Q: The target is an Ead/Ea22-like family protein from Enterobacterales.

Target sequence: MTNYAKLGEYTALKQQAMDAAGKRFAILHNLAAELHRLREQYETPIDLSHVNRELACVEEADNEMRAAVKQANEAAPLCGQPKITLNWLMKDYAGLKWR

Starting minibinder: SDYRKIRITNDDGKSAVIFVSESYLEVVKKVADKEIPMKDGKVAAEVEVGDYSVRIYSKNGELIIEFYDKKTKIRFPFEVAPVKDGEKVRITIE

A model of the two together, with the target as the first chain:
């Protein structure tokens, strides 16, 4: 018999993990571009205030992603669902696909 | 900085998701909620609002949504998903 309450929790947490991974990717993508710009702009003194704020944001997204994965994996055996690996999450989401 | 969830939906009702900085929200609004027909090698949409622009195109069968910050010269191409000639996509802000 399927535990539908746990399946609902698992499904929501899996989605939260995917969204947090997508946000994490976007912030890191932006930071890479910003650091590239800082390398090229010699005449402006380096100001890291924006970079530091973005680093805090990516840390938060990373924490949210990891917490959601952990909670989804706690629910998974209770509803007959597979555990989520970070490798699967990063490979699938980073490549973006029709769903 | 705040990031917004952007959903791209194809003719089959499937979707892909990207997240973009709120800085690009006004350019996304200009291309959102419209049917955008795709053709490989062609720019399907390109809009500019203030210091920001977005370009939507297909390259080698891949849907690309490319954001541009004119002040900093920073480009952000998102390789979203495979797309066929004549396929339509719709962008929504969530």
């Amino acid at each position: 018999m399927t535990n539908y309450a746990k399946l609902g929790e698992y499904t929501a947490l899996k989605q939260q993990a995917m969204d947090a991974a997508g946000k994490r990717f976007a912030i890191l993508h932006n930071l890479a571009a910003e650091l590239h710009r800082l390398r090229e702009q010699y005449e402006t003194p380096i100001d890291l205030s924006h970079v530091n704020r973005e680093l805090a944001c990516v840390e938060e997204a990373d924490n949210e992603m990891r917490a959601a994965v952990k909670q989804a994996n706690e629910a998974a055996p209770l509803c007959g669902q597979p555990k989520i690996t970070l490798n699967w999450l990063m490979k699938d989401y980073a490549g973006l696909k029709w769903r | 900085s705040d990031y917004r969830k952007i959903r791209i939906t194809n003719d089959d009702g499937k979707s892909a998701v990207i997240f973009v900085s709120e800085s690009y929200l006004e350019v996304v609004k200009k291309v959102a909620d419209k049917e955008i027909p795709m053709k490989d090698g062609k720019v399907a949409a390109e809009v500019e609002v203030g210091d920001y622009s977005v370009r939507i195109y297909s390259k080698n069968g891949e849907l690309i949504i490319e954001f541009y910050d004119k002040k900093t010269k920073i480009r952000f191409p998102f390789e979203v998903a495979p797309v066929k000639d004549g396929e339509k996509v719709r962008i929504t802000i969530e």

A: All structures and outcomes here are computed predictions, not experimental measurements.

Q: The first step is Glu79Arg, at a binder strand residue that only grazes target Gly95 and Leu96. Can this variant out-bind the starting design, our reference?

A: No, it is predicted to tie, so the reference stays. Arg79 rests against target Leu96, but binder Tyr3 loses target Lys23, perhaps offsetting the added packing.

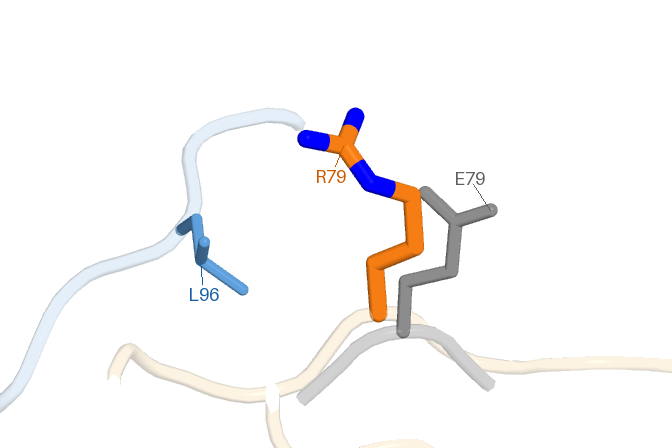
Glu79Arg beside target Leu96, with the old side chain gray, the new one orange and target residues blue. These views use one predicted model apiece and draw its polar contacts as dashes; the text goes by what most predictions agree on, which may be fewer bonds.

Q: Binder Phe19 lies against Asp19, Gly22 and Lys23 on a target helix. Does binding survive Phe19Asn intact?

A: No, predicted binding weakens sharply, and the substitution is dropped. No reliable pose emerges. A small polar amide probably cannot cover the helix surface at Gly22 as the ring does.

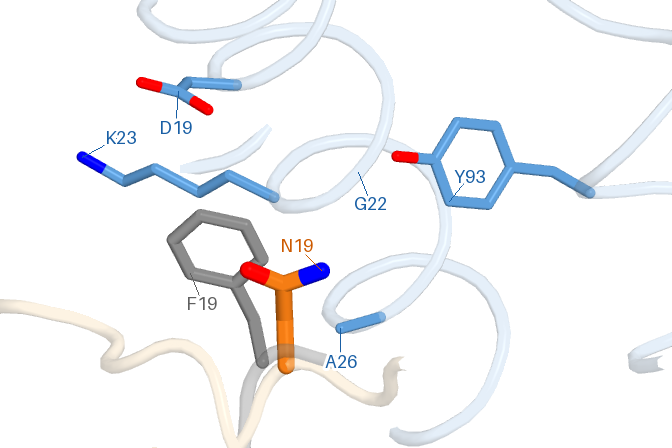
Phe19Asn with target Asp19, Gly22 and Lys23.

Q: Binder Ser15 makes a backbone-to-backbone hydrogen bond with target Arg99. Is it true that Ser15Asn would leave binding unaffected?

A: Yes, essentially unaffected in the prediction, and serine stays. Asn15 keeps the bond, as suits a contact made without the side chain.

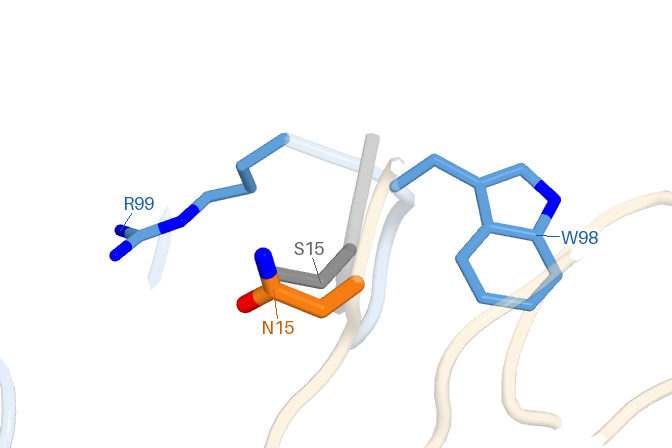
Ser15Asn with target Trp98 and Arg99.

Q: Binder Val80 just brushes target Gly95, Leu96 and Lys97. Is binding gained or reduced with Val80Ile?

A: Neither; modelled binding is unchanged, as is the reference. Ile80 only skims target Leu96 and Lys97, so its extra carbon apparently finds little to cover.

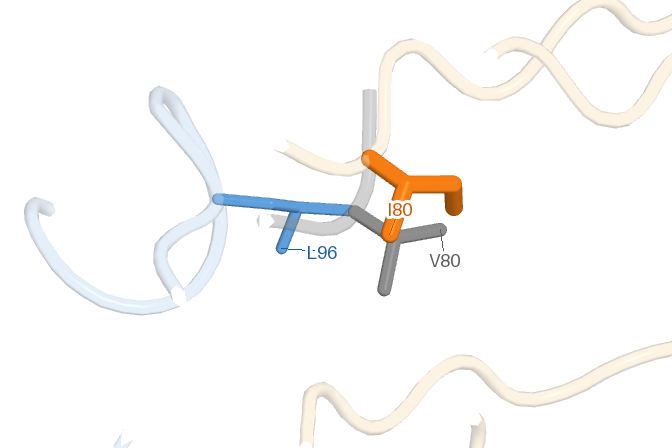
Val80Ile beside target Leu96.

Q: Binder Ile8 packs against target Trp98, while binder Val17 and Val80 lightly touch the region around target Leu96. Can Ile8Gln+Val17Leu+Val80Ser out-bind the reference?

A: No, it is predicted to fall short and is set aside. Its pose is uncertain. Putting polar glutamine beside target Trp98 may hurt, but the three effects cannot be separated.

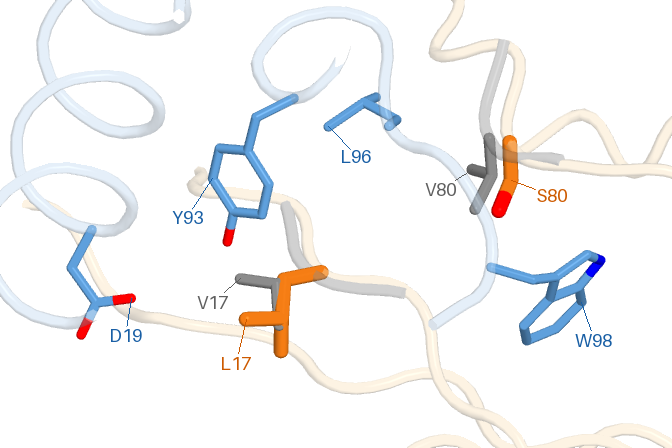
Val80Ser and Val17Leu with target Asp19, Tyr93, Leu96 and Trp98.

Q: Back at binder Glu79, with its faint contact to target Gly95 and Leu96, does binding survive Glu79Pro intact?

A: Yes, and predicted binding improves, making this the reference. Pro79 packs against target Leu96, as do binder Glu62 and Pro82, and binder Val89 reaches target Trp98, though some packing on target His29 and Arg37 goes. Arginine also reached Leu96 without benefit, so proline's restriction of the backbone may be what matters.

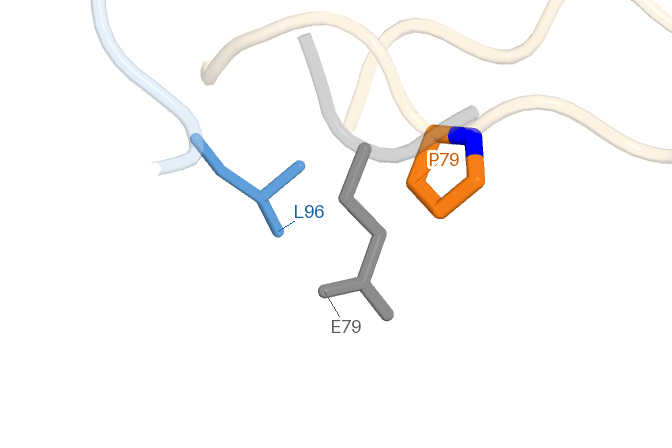
Glu79Pro beside target Leu96.

Q: Binder Ile74 sits on target Ala33, Glu34 and Arg37; binder Ser58 has no lasting contact, and Val80 very little. Would Ser58Ala+Ile74Val+Val80Ile leave binding unaffected?

A: No, computed binding drops, so the reference holds. The shorter Val74 keeps target Ala33 and Arg37 but loses Glu34, while binder Thr72 regains Arg37. No single substitution can be blamed from this step.

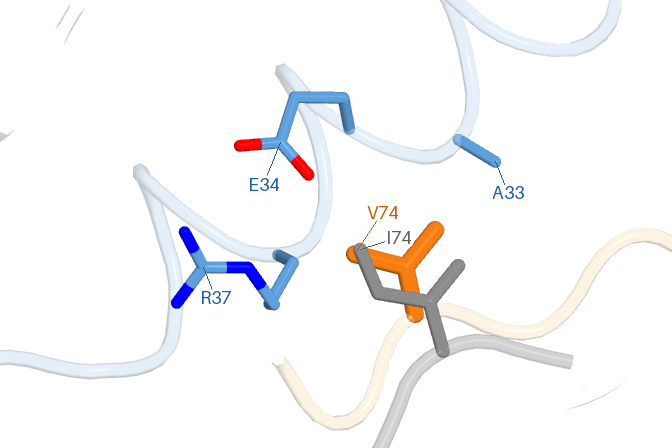
Ile74Val with target Ala33, Glu34 and Arg37.

Q: Binder Tyr3 covers target Lys23, Ala26 and Ile27 and hydrogen-bonds to Asn30 and Glu54. Is binding gained or reduced with Tyr3Trp?

A: Neither, by prediction, and tyrosine stays. Trp3 loses both hydrogen bonds but covers the same patch plus target Asn30, so its broader ring may compensate.

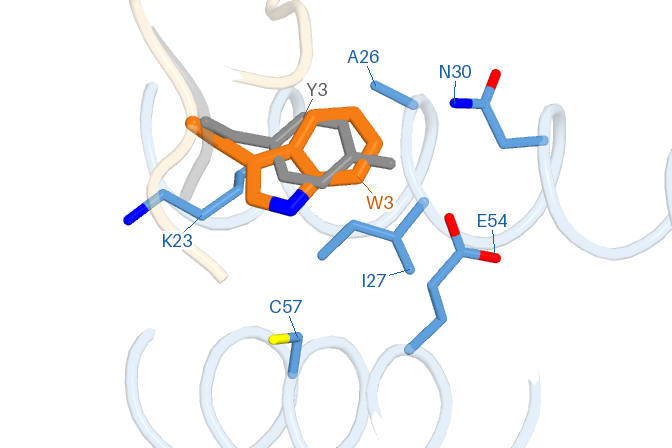
Tyr3Trp with target Lys23, Ala26, Ile27, Asn30 and Glu54.

Q: Binder Phe76 rests on target Asn30 and Ala33. Can the Phe76Tyr variant out-bind the reference?

A: Yes, it is predicted to, and it becomes the reference. Tyr76 touches the same residues, while binder Glu62 and Pro82 lose target Leu96. A hydroxyl may suit this partly polar surface, but the contacts do not explain the gain.

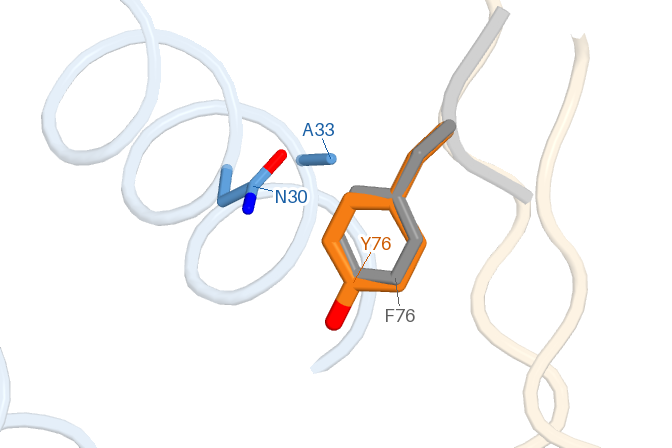
Phe76Tyr with target Asn30 and Ala33.

Q: Binder Phe78 meets target Ala26, His29 and Asn30. Does binding survive Phe78Trp intact?

A: Yes, intact in the model, though no better, so the reference stands. Trp78 gains target Phe25 and gives up Asn30, apparently an even trade.

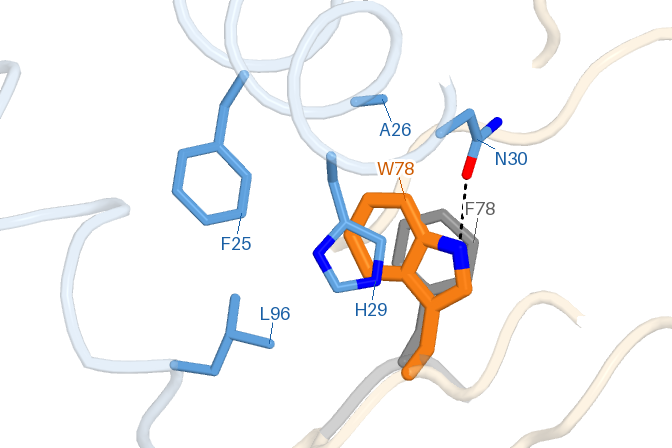
Phe78Trp with target Phe25, Ala26, His29 and Asn30.

Q: Binder Ser15 holds target Arg99 through the backbone. Is it true that Ser15Phe would leave binding unaffected?

A: No, binding is expected to drop, and serine stays. Phe15 keeps the bond and adds packing on Arg99, and binder Tyr76 gains a hydrogen bond to target Glu34. These contacts do not account for the loss; since asparagine is tolerated, a bulky nonpolar ring may be the problem.

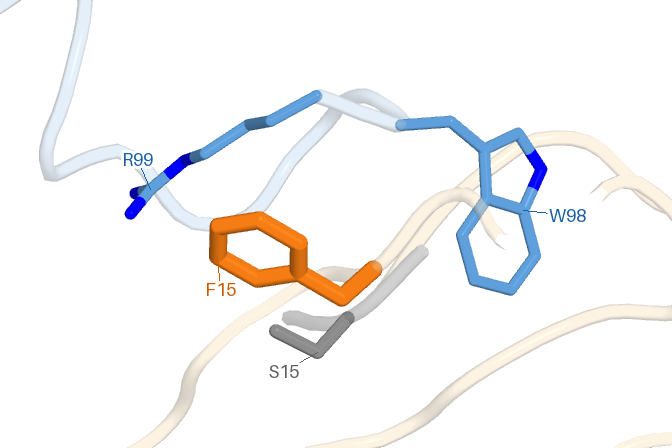
Ser15Phe with target Trp98 and Arg99.

Q: Binder Lys14 lies against target Trp98 and Arg99. Binder Pro77 bonds through its backbone to target His29, which binder Phe78 also touches. Is binding gained or reduced with Lys14Glu+Pro77Ile+Phe78Trp?

A: Gained, in the prediction, and all three enter the reference. Glu14 packs only against target Trp98, Ile77 keeps the backbone bond, and Trp78 again reaches target Phe25. Phe78Trp alone tied, so the benefit presumably involves the others. Glutamate may suit the positive charge of target Arg99, although no salt bridge appears.

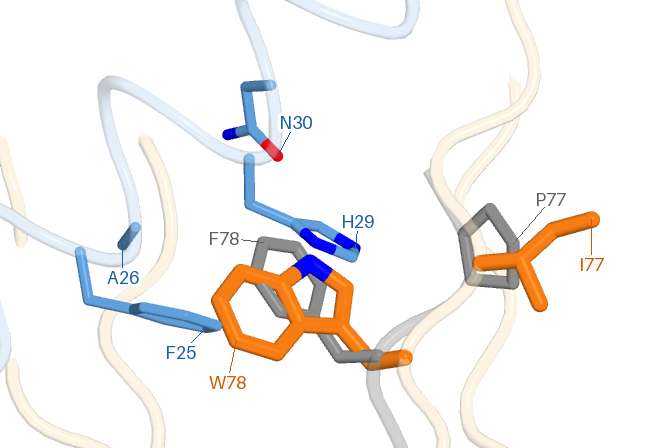
Phe78Trp and Pro77Ile with target Phe25, Ala26, His29 and Asn30.

Q: Binder Pro37 makes no consistent contact with the target. Can Pro37Val out-bind the reference?

A: No, its predicted binding falls short, and proline stays. Val37 makes no consistent contact either, so the cause may lie in the binder's own fold.

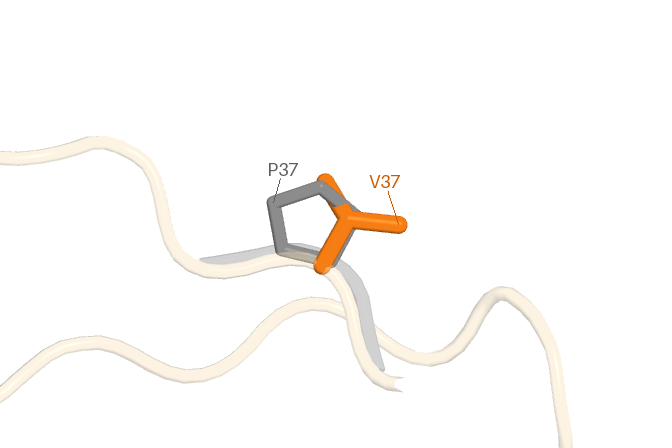
Pro37Val, with no target residue near enough to draw.

Q: Does binding survive Ile74Val on its own, where the binder meets target Ala33, Glu34 and Arg37?

A: Yes, modelled binding is intact, and the reference is unchanged. Val74 keeps all three contacts this time. With Val80Ile also neutral, the earlier loss may stem from Ser58Ala or the combination, though the references differ.

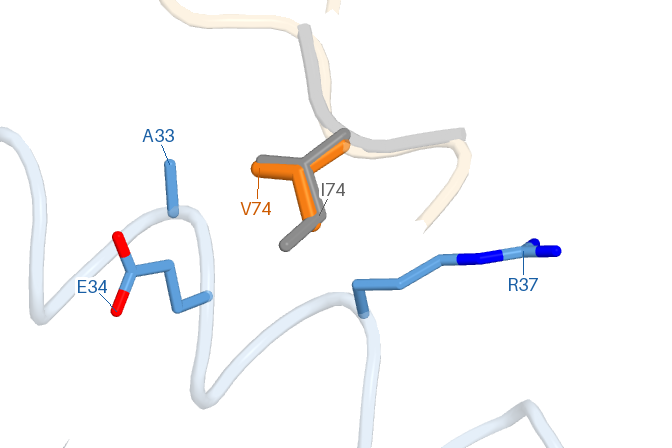
Ile74Val against target Ala33, Glu34 and Arg37.

Q: Binder Glu14 touches target Trp98, binder Phe19 covers the area around target Gly22, and binder Ile77 bonds to target His29. Would Glu14Tyr+Phe19Leu+Ile77Tyr leave binding unaffected?

A: No, predicted binding falls steeply, and none is kept. The variant cannot be placed with confidence. Losing the Phe19 ring is a plausible cause, given Phe19Asn, but the other two may contribute.

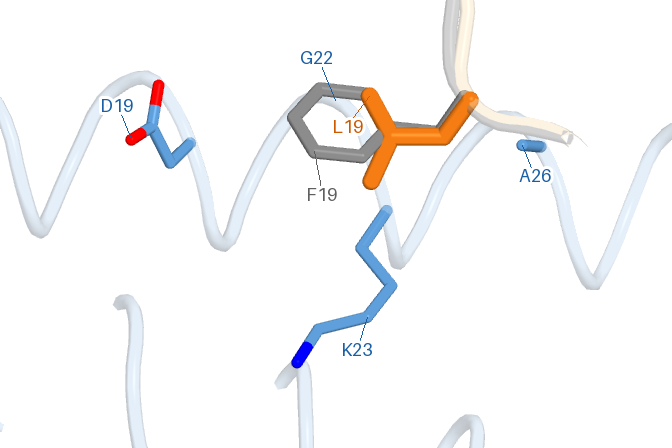
Phe19Leu, overlaid on the earlier design's pose, with target Asp19, Gly22, Lys23 and Ala26.

Q: Binder Lys73 sits near target Arg37, another positive charge. Is binding gained or reduced with Lys73Arg?

A: Neither; computed binding is about the same, so lysine stays. Arg73 adds packing against Arg37, but any repulsion presumably remains.

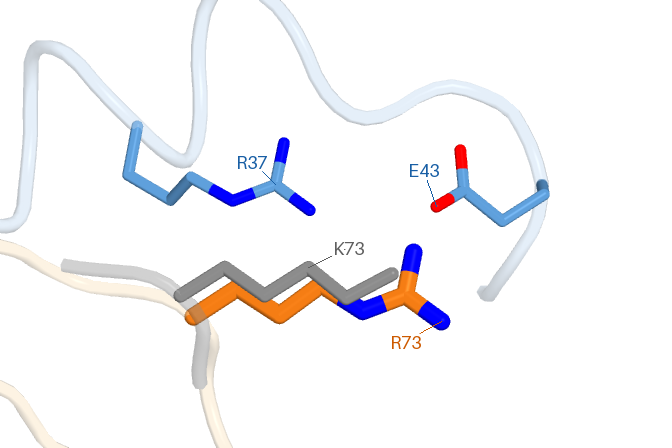
Lys73Arg with target Arg37 and Glu43.

Q: Binder Ile64 has no stable contact with the target. Can Ile64Thr out-bind the reference?

A: No, the prediction is a tie, and isoleucine stays. Thr64 also sits apart from the interface, which probably explains the indifference.

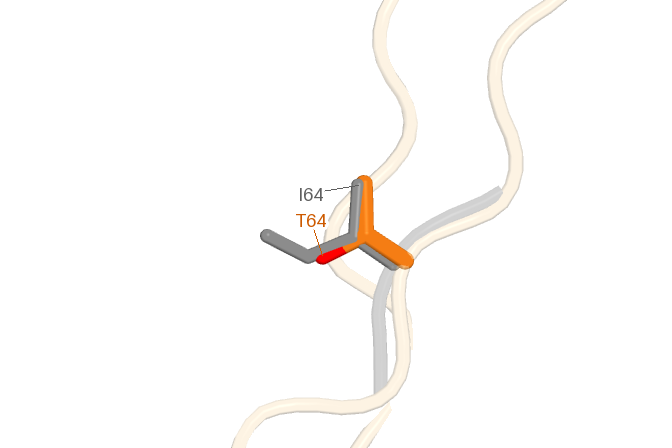
Ile64Thr, with no target residue near enough to draw.

Q: Returning to binder Phe19, against target Asp19, Gly22 and Lys23, does binding survive Phe19Tyr intact?

A: No, it weakens in the model, so phenylalanine remains. Tyr19 keeps the packing and adds a hydrogen bond to target Asp19, but binder Lys5 loses its packing on that aspartate. The hydroxyl may disturb Lys5, or cost more to strip of water than its bond repays.

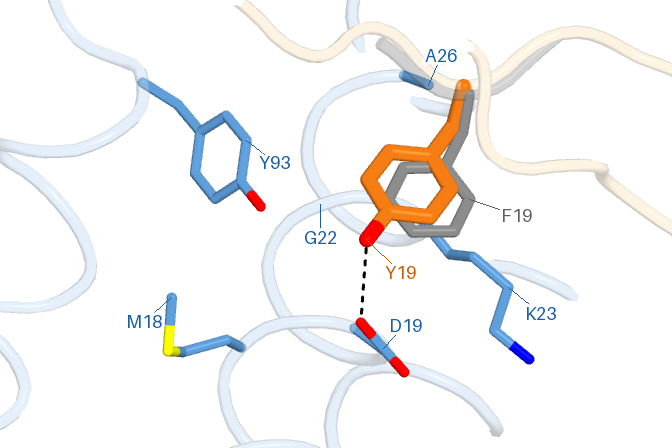
Phe19Tyr with target Met18, Asp19, Gly22 and Lys23.

Q: Binder Ile74 still rests on target Ala33, Glu34 and Arg37. Is it true that Ile74His would leave binding unaffected?

A: No, a large drop is predicted, and isoleucine stays. His74 hydrogen-bonds to the backbone and side chain of target Glu34 but leaves Ala33 and Arg37, and binder Tyr76 loses Ala33 too. Since valine alone is tolerated, compact nonpolar packing seems worth more here than hydrogen bonds.

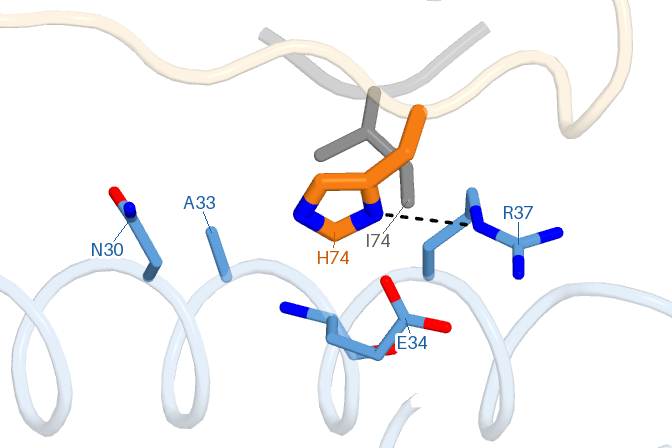
Ile74His with target Asn30, Ala33, Glu34 and Arg37.

Q: Which design comes out best overall?

A: The one carrying Lys14Glu+Phe76Tyr+Pro77Ile+Phe78Trp+Glu79Pro. It is predicted to bind far better than the start, with a confidently modelled interface.

Its sequence: SDYRKIRITNDDGESAVIFVSESYLEVVKKVADKEIPMKDGKVAAEVEVGDYSVRIYSKNGELIIEFYDKKTKIRYIWPVAPVKDGEKVRITIE

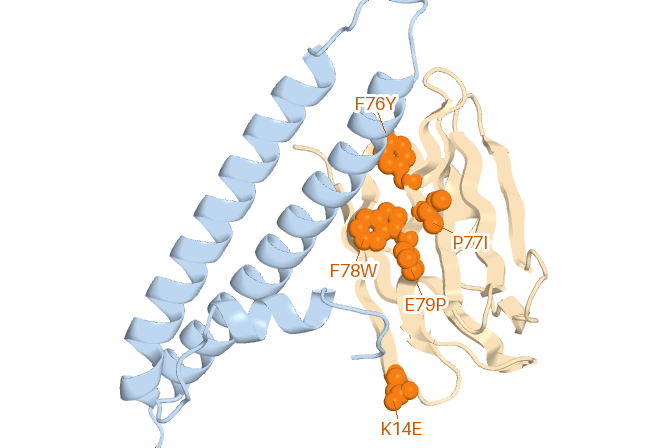
The final complex, with the target pale blue, the binder pale orange and side chains that differ from the start as orange spheres.

Q: What does this target want from a binder?

A: The predictions favor aromatic and nonpolar side chains along the target helix. Binder Phe19 covers target Gly22, and a large aromatic at binder position 3 covers target Lys23, Ala26 and Ile27. Phenylalanine or tryptophan at binder position 78 meets target His29, while binder Tyr76 and isoleucine or valine at 74 share target Ala33.

At the target's tail, they favor binder Pro79 beside target Leu96, and binder Ile8, Asn10, Ala16 and Ala81 surround target Trp98. Backbone hydrogen bonds join binder Ser15 and Pro82 to target Arg99 and Trp98. Binder Glu14 and Ile77 are supported only as a group with Trp78.

In the binder, the predictions argue against replacing Phe19, and against phenylalanine at 15, valine at 37 or histidine at 74. An added hydrogen bond does not rescue predicted binding at position 19 or 74, where it comes with lost packing.